Researcher: The target is a (2Fe-2S)-binding protein from Pseudomonadota, and the site consists mostly of loops and neighbouring strands.

Its sequence is: MTKRTIVLMALAEVPVDRGRQCKVEGLDLALFRIGDAAYAIADSCPHQGASLANGKLQGALVSCPAHGLKFDVRTGCSSVSAELRTGNYPVRVIDGQIVLDIEEPQPQGVKEC

The starting antibody Fv is: VH: EVQLVQSGAEVKKPGSSVKVSCKASGGTFSNSYISWVRQAPGQGLEWMGGINVDFGTANYAQKFQGRVTITADESTSTAYMELSSLRSEDTAVYYCARDDQDFDVETVSWGQGTLVTVSS VL: NFMLTQPHSVSESPGKTVTISCTRSSGSGKLYFLYWYQQRPGSAPTTVIYRDSERPSGVPDRFSGSIDSSSNSASLTISGLKTEDEADYYCQSLPLDSPEYVFGGGTKLTVL

Predicted structure:
């Protein structure tokens, strides 16, 4: 197994009331900041593909800009349906930088919510 | 309690346009999805389109694409629906409905309805 | 051709229980974000169920909503029927494979 760590961006670059898009290694990610923690989910809303990074973040829920569908940015799961999800990608904050380990960059939200 | 007050009844000629307003009070107008729904006499409810107020993103039913325009004005807490090229089959009561997207209160409120009559 | 099918009418006696179905007729997705509306003659609709099974404030708990994912259907159940429940009832959904909200055709409930 090969493990690599990729620096995505500084935590300070992520807005507090929405997300920031990030393309890395063929992944289209939406990055979010809650306090000093960072979270990453797939950017494409599972309904019709709108960018979740452009959605409004309130607490841990991001609201899709098209129809207002809400997702927990920590898990990618819909707040109202266990079967409605987007992929999630665990990230860490190291020295103010958001980092992703891509040994297995599979979405964590493929499990049943 | 969220209240939705719509503009008054209108009588229109074929080929003209109508613009119906829907003013919200109570709750936050931002964080809202405003839908427009019509009901022809003796018929069921028909979704026409809606708008995510915060982003101005409008969605339209394919049946109305090209004839309907939905907008929102946050400064007056008012949504609008304009339907063009009116025909007699557009005679209906037009409703607005607000899905309050506040995290703690997710309810749907309805306006009182606006009768639009299209006749020669 | 996404459609939501409801029975045209249902009837039941006061005090009894009625169930109104709402079935997706075609398409590849499940039902999501189910709403149920009550409409009395001459009045605007009112919401009795939102987001699948939630009741707005003021709606009695004898109204309940559910989704059966295995059959792509939803149900509104009204127990302890009262004559005031006589109305038209509409389901509405936002299907994942459609950009449009869709209404069912409506069900006239008669309380005899």
């Amino acid at each position: 197994m090969t493990k690599r760590t990729i620096v995505l961006m500084a935590l300070a670059e992520v807005p507090v009331d929405r997300g920031r898009q990030c393309k890395v290694e063929g992944l289209d990610l939406a990055l979010f900041r809650i306090g000093d923690a960072a979270y990453a989910i797939a950017d494409s809303c599972p309904h019709q593909g709108a960018s979740l990074a452009n959605g409004k973040l309130q607490g841990a829920l991001v609201s899709c800009p098209a129809h207002g569908l809400k997702f927990d940015v920590r898990t990618g799961c819909s707040s109202v349906s266990a079967e409605l999800r987007t992929g999630n990608y665990p990230v860490r904050v190291i020295d103010g930088q958001i980092v992703l380990d891509i040994e297995e960059p599979q979405p964590q939200g493929v499990k049943e919510c | 309690e969220v209240q939705l007050v719509q503009s008054g009844a209108e009588v229109k000629k074929p080929g003209s346009s109508v613009k119906v307003s829907c003013k919200a009070s109570g709750g936050t107008f931002s964080n809202s999805y405003i839908s427009w729904v019509r009901q022809a006499p003796g018929q069921g409810l028909e979704w026409m389109g809606g708008i995510n107020v915060d982003f101005g993103t409008a969605n339209y039913a394919q049946k109305f694409q090209g004839r309907v325009t939905i907008t929102a004005d946050e400064s007056t807490s008012t949504a609008y629906m304009e339907l063009s090229s009116l025909r007699s089959e557009d005679t209906a009561v037009y409703y607005c409905a607000r899905d309050d997207q506040d995290f703690d209160v997710e309810t749907v409120s309805w306006g009182q309805g606006t009768l639009v009559t299209v006749s020669s | 051709n996404f459609m939501l099918t409801q029975p045209h009418s249902v009837s039941e006696s006061p005090g009894k229980t009625v169930t109104i179905s709402c079935t997706r007729s075609s398409g590849s997705g499940k039902l999501y974000f189910l709403y149920w509306y009550q409409q009395r003659p001459g009045s605007a609709p009112t919401t009795v169920i939102y987001r699948d099974s939630e009741r707005p404030s003021g709606v009695p708990d004898r109204f309940s909503g559910s989704i059966d994912s295995s059959s792509n259907s939803a149900s509104l159940t009204i127990s302890g029927l009262k004559t005031e429940d006589e109305a038209d009832y509409y389901c509405q959904s936002l299907p994942l494979d459609s950009p449009e909200y869709v209404f069912g055709g409506g069900t006239k409930l008669t309380v005899l």

How should I read the interface?

Modeller: Antibody residues carry HC or LC, for heavy or light chain, and are numbered sequentially along each. Unprefixed residues belong to the target, whose site includes His47, Lys56, Pro65 through Lys70, and Leu84. All the complexes are modelled, so both structures and binding outcomes are predictions rather than measurements.

Researcher: What happens with HC Phe103Glu and LC Leu94Glu/Pro99His?

Modeller: Predicted binding is reduced. Originally, HC Phe103 rests against Leu61, LC Leu94 touches His47 and His67, and LC Pro99 makes a backbone hydrogen bond to His67. The variant has no reliable pose. Putting charges into nonpolar contacts may be costly, but no mutation is isolated.

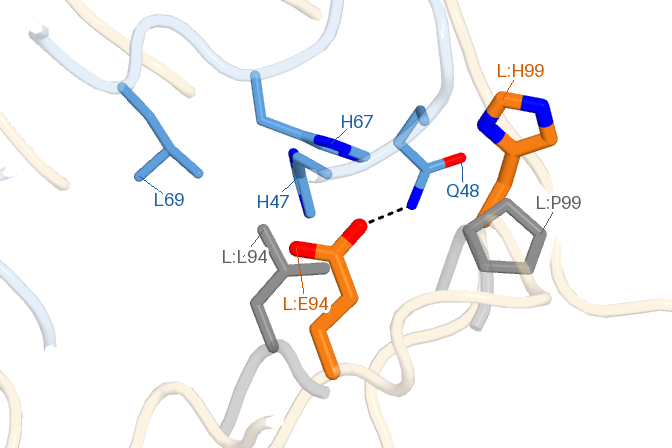
LC Leu94Glu/Pro99His near His47 and His67, with old side chains gray, new ones orange and target residues blue. The close-ups each come from a single predicted structure, whose polar contacts are dashed; the text counts only contacts that most of the models share.

Researcher: And HC Phe103Ile alone, in CDR-H3?

Modeller: Computed binding goes down, so the starting design remains the current lead. Isoleucine is hydrophobic but smaller than the ring that meets Leu61. Without a dependable pose, the cause stays unclear.

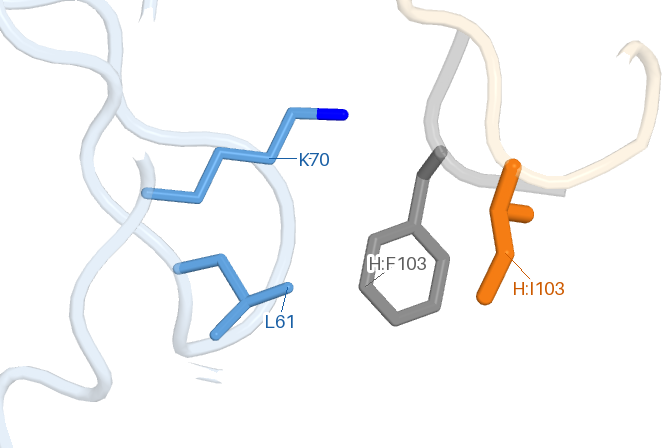
HC Phe103Ile near Leu61 and Lys70, with the variant laid onto the earlier design's pose.

Researcher: What about HC Asp99Glu with LC Tyr32Leu/Leu34Phe?

Modeller: This step is predicted to be beneficial and becomes the current lead. In CDR-L1, LC Tyr32 touches Leu84, whereas leucine also reaches His47 and Leu69, perhaps fitting this largely nonpolar patch better. The other mutated positions make no steady target contact, though they could contribute indirectly. Elsewhere, HC Phe103 gains Gln58 and Lys70 as neighbours and LC Pro99 gains Gln48, while HC Phe55 leaves Gly55 and Lys56, and LC Lys30 loses its salt bridge to Glu83.

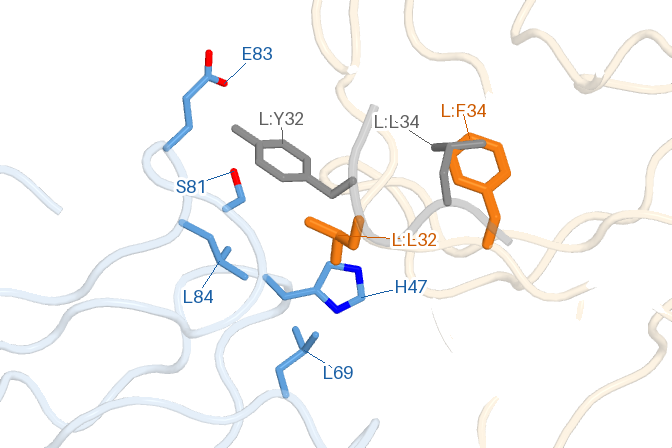
LC Tyr32Leu/Leu34Phe with His47, Leu69 and Leu84.

Researcher: How does LC Phe33Trp/Pro95Val/Tyr101Val fare?

Modeller: Computed binding drops sharply. In the current lead, LC Phe33 meets Leu69, LC Pro95 hydrogen-bonds through its backbone to His47, and LC Tyr101 lies against His67. The variant cannot be placed with confidence. Tryptophan might crowd its neighbours, while the valines remove an aromatic contact and proline's restraint on CDR-L3.

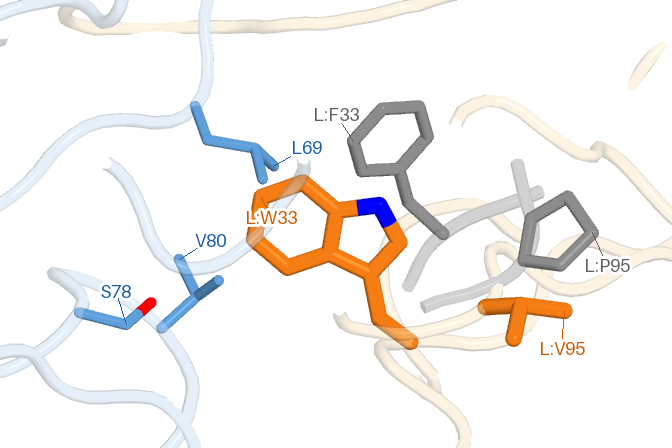
LC Phe33Trp/Pro95Val with Leu69, Ser78 and Val80.

Researcher: What comes of HC Asn31Ser/Phe103Ile?

Modeller: Predicted binding is improved, and both mutations carry forward. HC Asn31, in CDR-H1, hydrogen-bonds to Lys56, which serine only grazes. HC Ile103 keeps Leu61 but gives up Gln58, Ser63 and Lys70. Meanwhile, HC Gln101 gains contact with Gly68 and a backbone hydrogen bond to Lys70, and LC Leu32 trades its Leu69 contact for a backbone bond to Ser81. Smaller side chains may let the loops settle differently. Since HC Phe103Ile alone is predicted to harm the starting design, its effect may depend on context, or the serine may supply the gain.

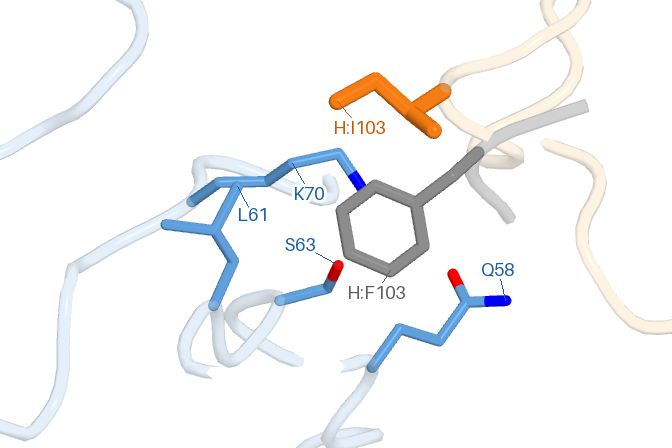
HC Phe103Ile with Gln58, Leu61, Ser63 and Lys70.

Researcher: And HC Phe55Tyr/Gln101Glu with LC Leu94His?

Modeller: That is predicted to be strongly deleterious, and no trustworthy pose emerges. Beforehand, HC Phe55 in CDR-H2 covers Asn54, Gly55 and Pro65, HC Gln101 meets Gly68 and Lys70, and LC Leu94 touches His47 and His67. Each replacement is more polar, so burying it may cost favourable interactions with water.

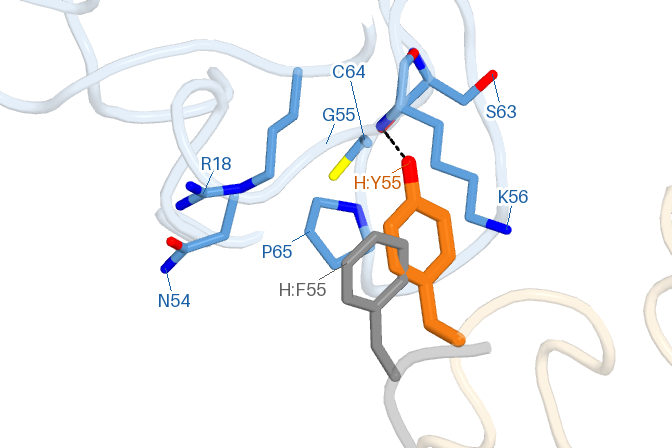
HC Phe55Tyr with Asn54, Gly55, Lys56 and Pro65.

Researcher: What does HC Gln101Phe with LC Leu32Ile/Phe33Leu do?

Modeller: It lowers computed binding. HC Phe101 keeps glutamine's contacts and adds His67. However, LC Ile32 loses the Ser81 bond while gaining Leu69, and LC Leu33 keeps Leu69 but no longer reaches Val80. HC Asn59 also loses its hydrogen bond to His67. New bonds from LC Arg51 to the backbones of His67 and Gly68 apparently fail to compensate.

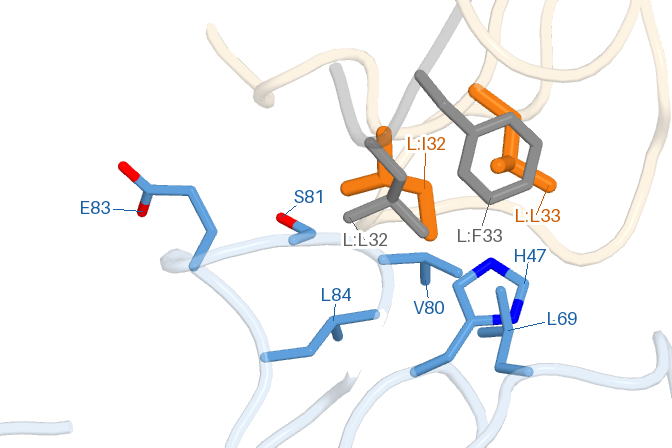
LC Leu32Ile/Phe33Leu with His47, Leu69, Val80, Ser81 and Leu84.

Researcher: Suppose HC Ser31Asn/Ile103Phe and LC Leu32Tyr restore those starting residues?

Modeller: Predicted binding is greatly reduced, with no credible pose. This undoes the HC pair beside Lys56 and Leu61 and replaces the leucine that meets His47, Ser81 and Leu84. The variant differs from the third step's design only by LC Tyr32, which suggests that leucine suits this patch better than a bulky phenol.

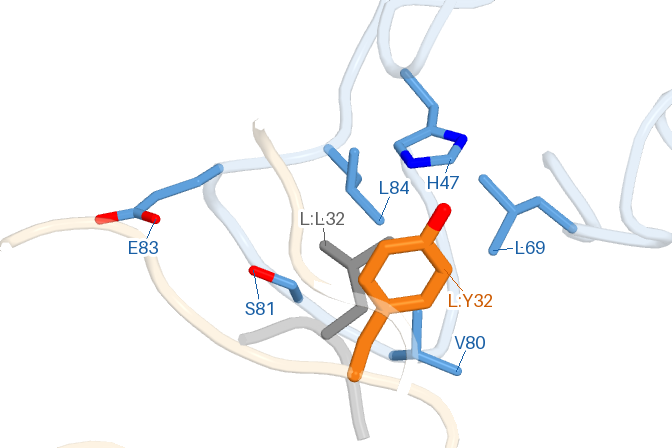
LC Leu32Tyr with His47, Leu69, Ser81 and Leu84.

Researcher: How about HC Ile103Leu with LC Leu32Ile/Asp97Ser?

Modeller: The combination is predicted to be deleterious. HC residue 103 shifts from Leu61 to Lys70, and LC Ile32 holds His47 and Leu84 but loses the Ser81 bond. LC residue 97 only brushes Gln48 either way, while LC Leu96 gains Leu84. Both isomer swaps preserve hydrophobicity, so side-chain shape may matter.

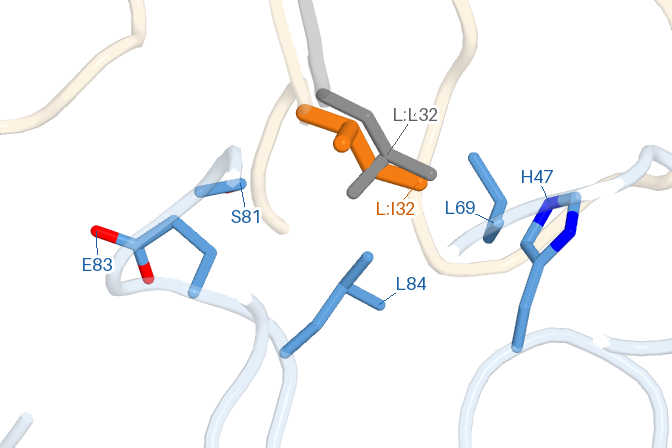
LC Leu32Ile with His47, Ser81 and Leu84.

Researcher: And LC Leu32Ile by itself?

Modeller: Computed binding goes down, so leucine stays. The His47 and Leu84 contacts and the Ser81 bond all persist, leaving the result unexplained by contacts. Isoleucine branches closer to the backbone, which might suit this loop less well.

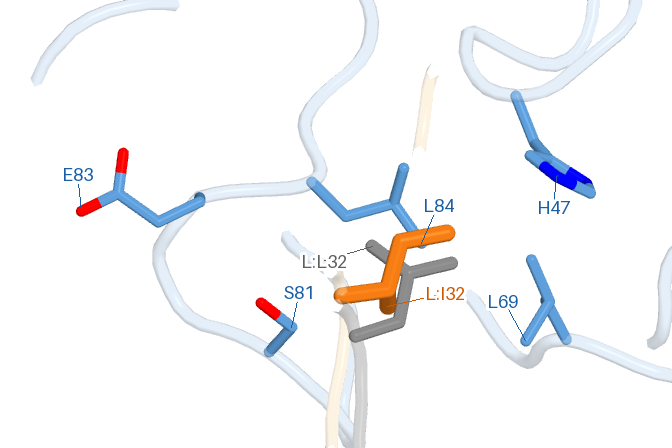
LC Leu32Ile with His47, Leu69, Ser81, Glu83 and Leu84.

Researcher: What follows from HC Asn59Tyr with LC Lys30Gly?

Modeller: Predicted binding falls steeply, and the pose becomes uncertain. HC Asn59 touches and hydrogen-bonds to His67, an arrangement the much larger tyrosine may not reproduce. Glycine removes the LC side chain lying against Glu83 and could loosen CDR-L1. Either mutation might be responsible.

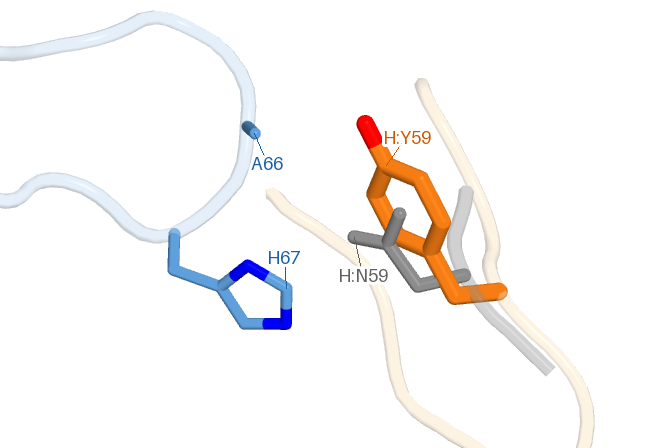
HC Asn59Tyr with Ala66 and His67.

Researcher: What about HC Gln101Leu alone?

Modeller: Computed binding goes up, making this the current lead. Leucine retains the Gly68 contact and the Lys70 bond, which uses the antibody's backbone and so needs no side-chain amide. HC Phe55 loses Asn54 and HC Asn59 loses its His67 hydrogen bond, so the contacts show no obvious gain. A nonpolar side chain may simply be easier to bury against Gly68.

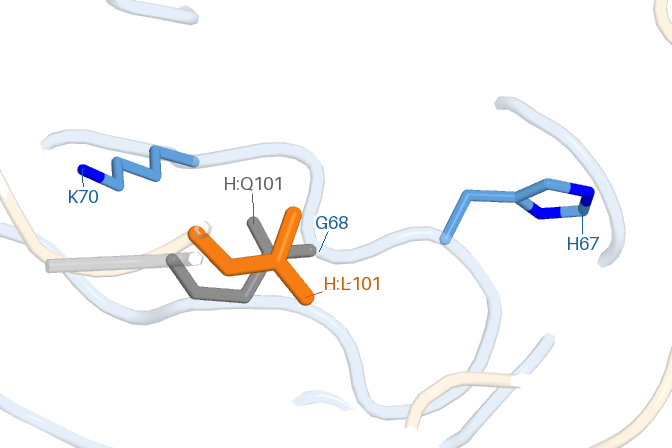
HC Gln101Leu with His67, Gly68 and Lys70.

Researcher: And HC Tyr33Val with LC Asp97Thr/Ser98Ala?

Modeller: This step is predicted to be highly deleterious. In the current lead, HC Tyr33 leans on His67, LC Asp97 skims Gln48, and the backbone of LC Ser98 bonds to His47. Valine may be too short to replace the ring, and the LC mutations could reshape CDR-L3, but there is no reliable pose to check.

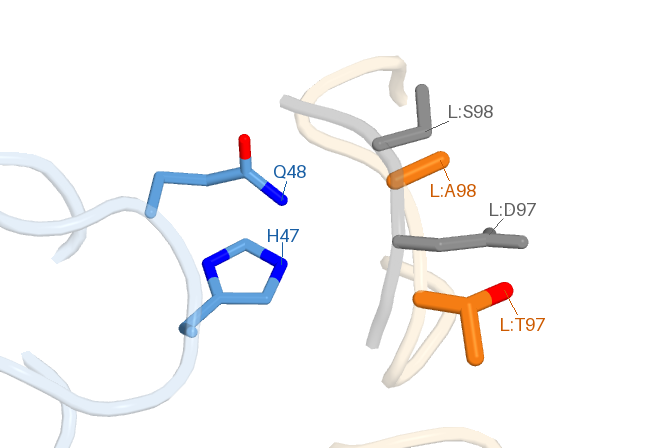
LC Asp97Thr/Ser98Ala with His47 and Gln48.

Researcher: How does HC Ala58Thr/Glu106Pro with LC Glu54Gln turn out?

Modeller: Predicted binding is improved, and the mutations are kept. These positions, in CDR-H2, CDR-H3 and CDR-L2 respectively, have no steady target contact before or after, so contacts offer no explanation. Proline might stiffen CDR-H3, or removing two negative charges might help.

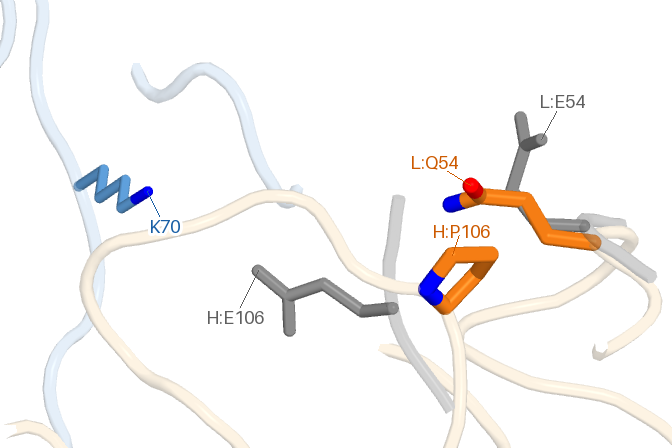
HC Glu106Pro and LC Glu54Gln with the target's Lys70.

Researcher: What happens with HC Tyr33Ile/Phe55Glu?

Modeller: Computed binding goes far down. HC Ile33 still touches His67, while HC Glu55 keeps Pro65 but exchanges Gly55 and Lys56 for Asn54. HC Asp54 loses its salt bridge to Lys56, and HC Thr57 loses both its bond to the Pro65 backbone and its Ala66 contact. There are gains, with HC Asn52 meeting Pro65, LC Leu32 meeting Leu69 and LC Arg51 bonding to the His67 backbone. Still, a second carboxylate beside HC Asp54 may disrupt CDR-H2, although losing the tyrosine could also matter.

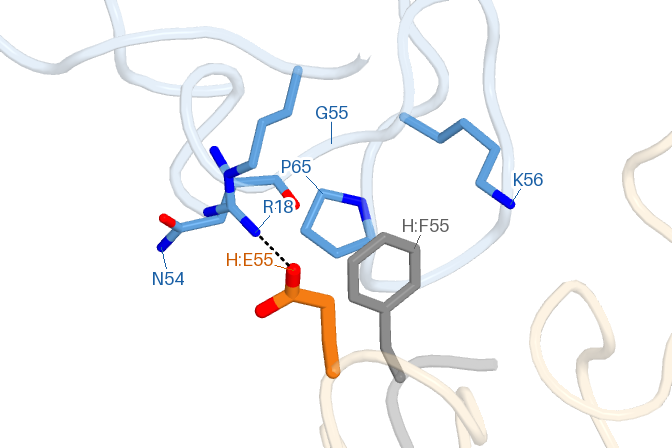
HC Phe55Glu with Asn54, Gly55, Lys56 and Pro65.

Researcher: Which design comes out best overall?

Modeller: The one carrying HC Asn31Ser/Ala58Thr/Asp99Glu/Gln101Leu/Phe103Ile/Glu106Pro and LC Tyr32Leu/Leu34Phe/Glu54Gln. Its predicted binding is greatly improved over the start, and its interface is modelled with confidence.

Its sequence is: VH: EVQLVQSGAEVKKPGSSVKVSCKASGGTFSSSYISWVRQAPGQGLEWMGGINVDFGTTNYAQKFQGRVTITADESTSTAYMELSSLRSEDTAVYYCAREDLDIDVPTVSWGQGTLVTVSS VL: NFMLTQPHSVSESPGKTVTISCTRSSGSGKLLFFYWYQQRPGSAPTTVIYRDSQRPSGVPDRFSGSIDSSSNSASLTISGLKTEDEADYYCQSLPLDSPEYVFGGGTKLTVL

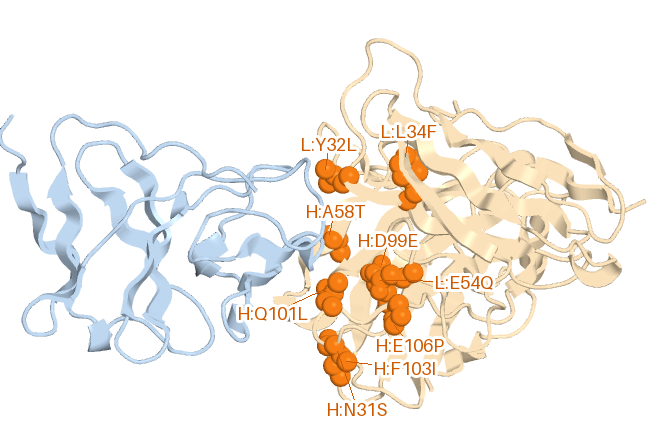
The whole final complex, with the target pale blue, the binder pale orange and side chains that differ from the start as orange spheres.

Researcher: So what does this target want from a binder?

Modeller: The predictions favor aromatic and aliphatic side chains around its histidines and nonpolar patches. HC Tyr33 and LC Leu94 meet His67, HC Phe55 covers Pro65, and LC Phe33 lies against Leu69 and Val80. Single mutations give the clearest preferences: leucine over glutamine at HC 101, beside Gly68, and leucine over isoleucine at LC 32, beside His47 and Leu84.

Polar contacts complete the modelled interface. HC Asp54 and HC Asp102 pair with Lys56, while HC Asn52, HC Thr57 and HC Asn59 hydrogen-bond along Pro65 to His67. The CDR-L3 backbone bonds to His47, Gln48 and His67, so that loop's shape is probably worth preserving.

The predictions argue against charged or more polar replacements at HC 55 and LC 94, smaller aliphatic residues at HC 33, and a bulky ring at HC 59, although each of those warnings rests on mutations made in combination.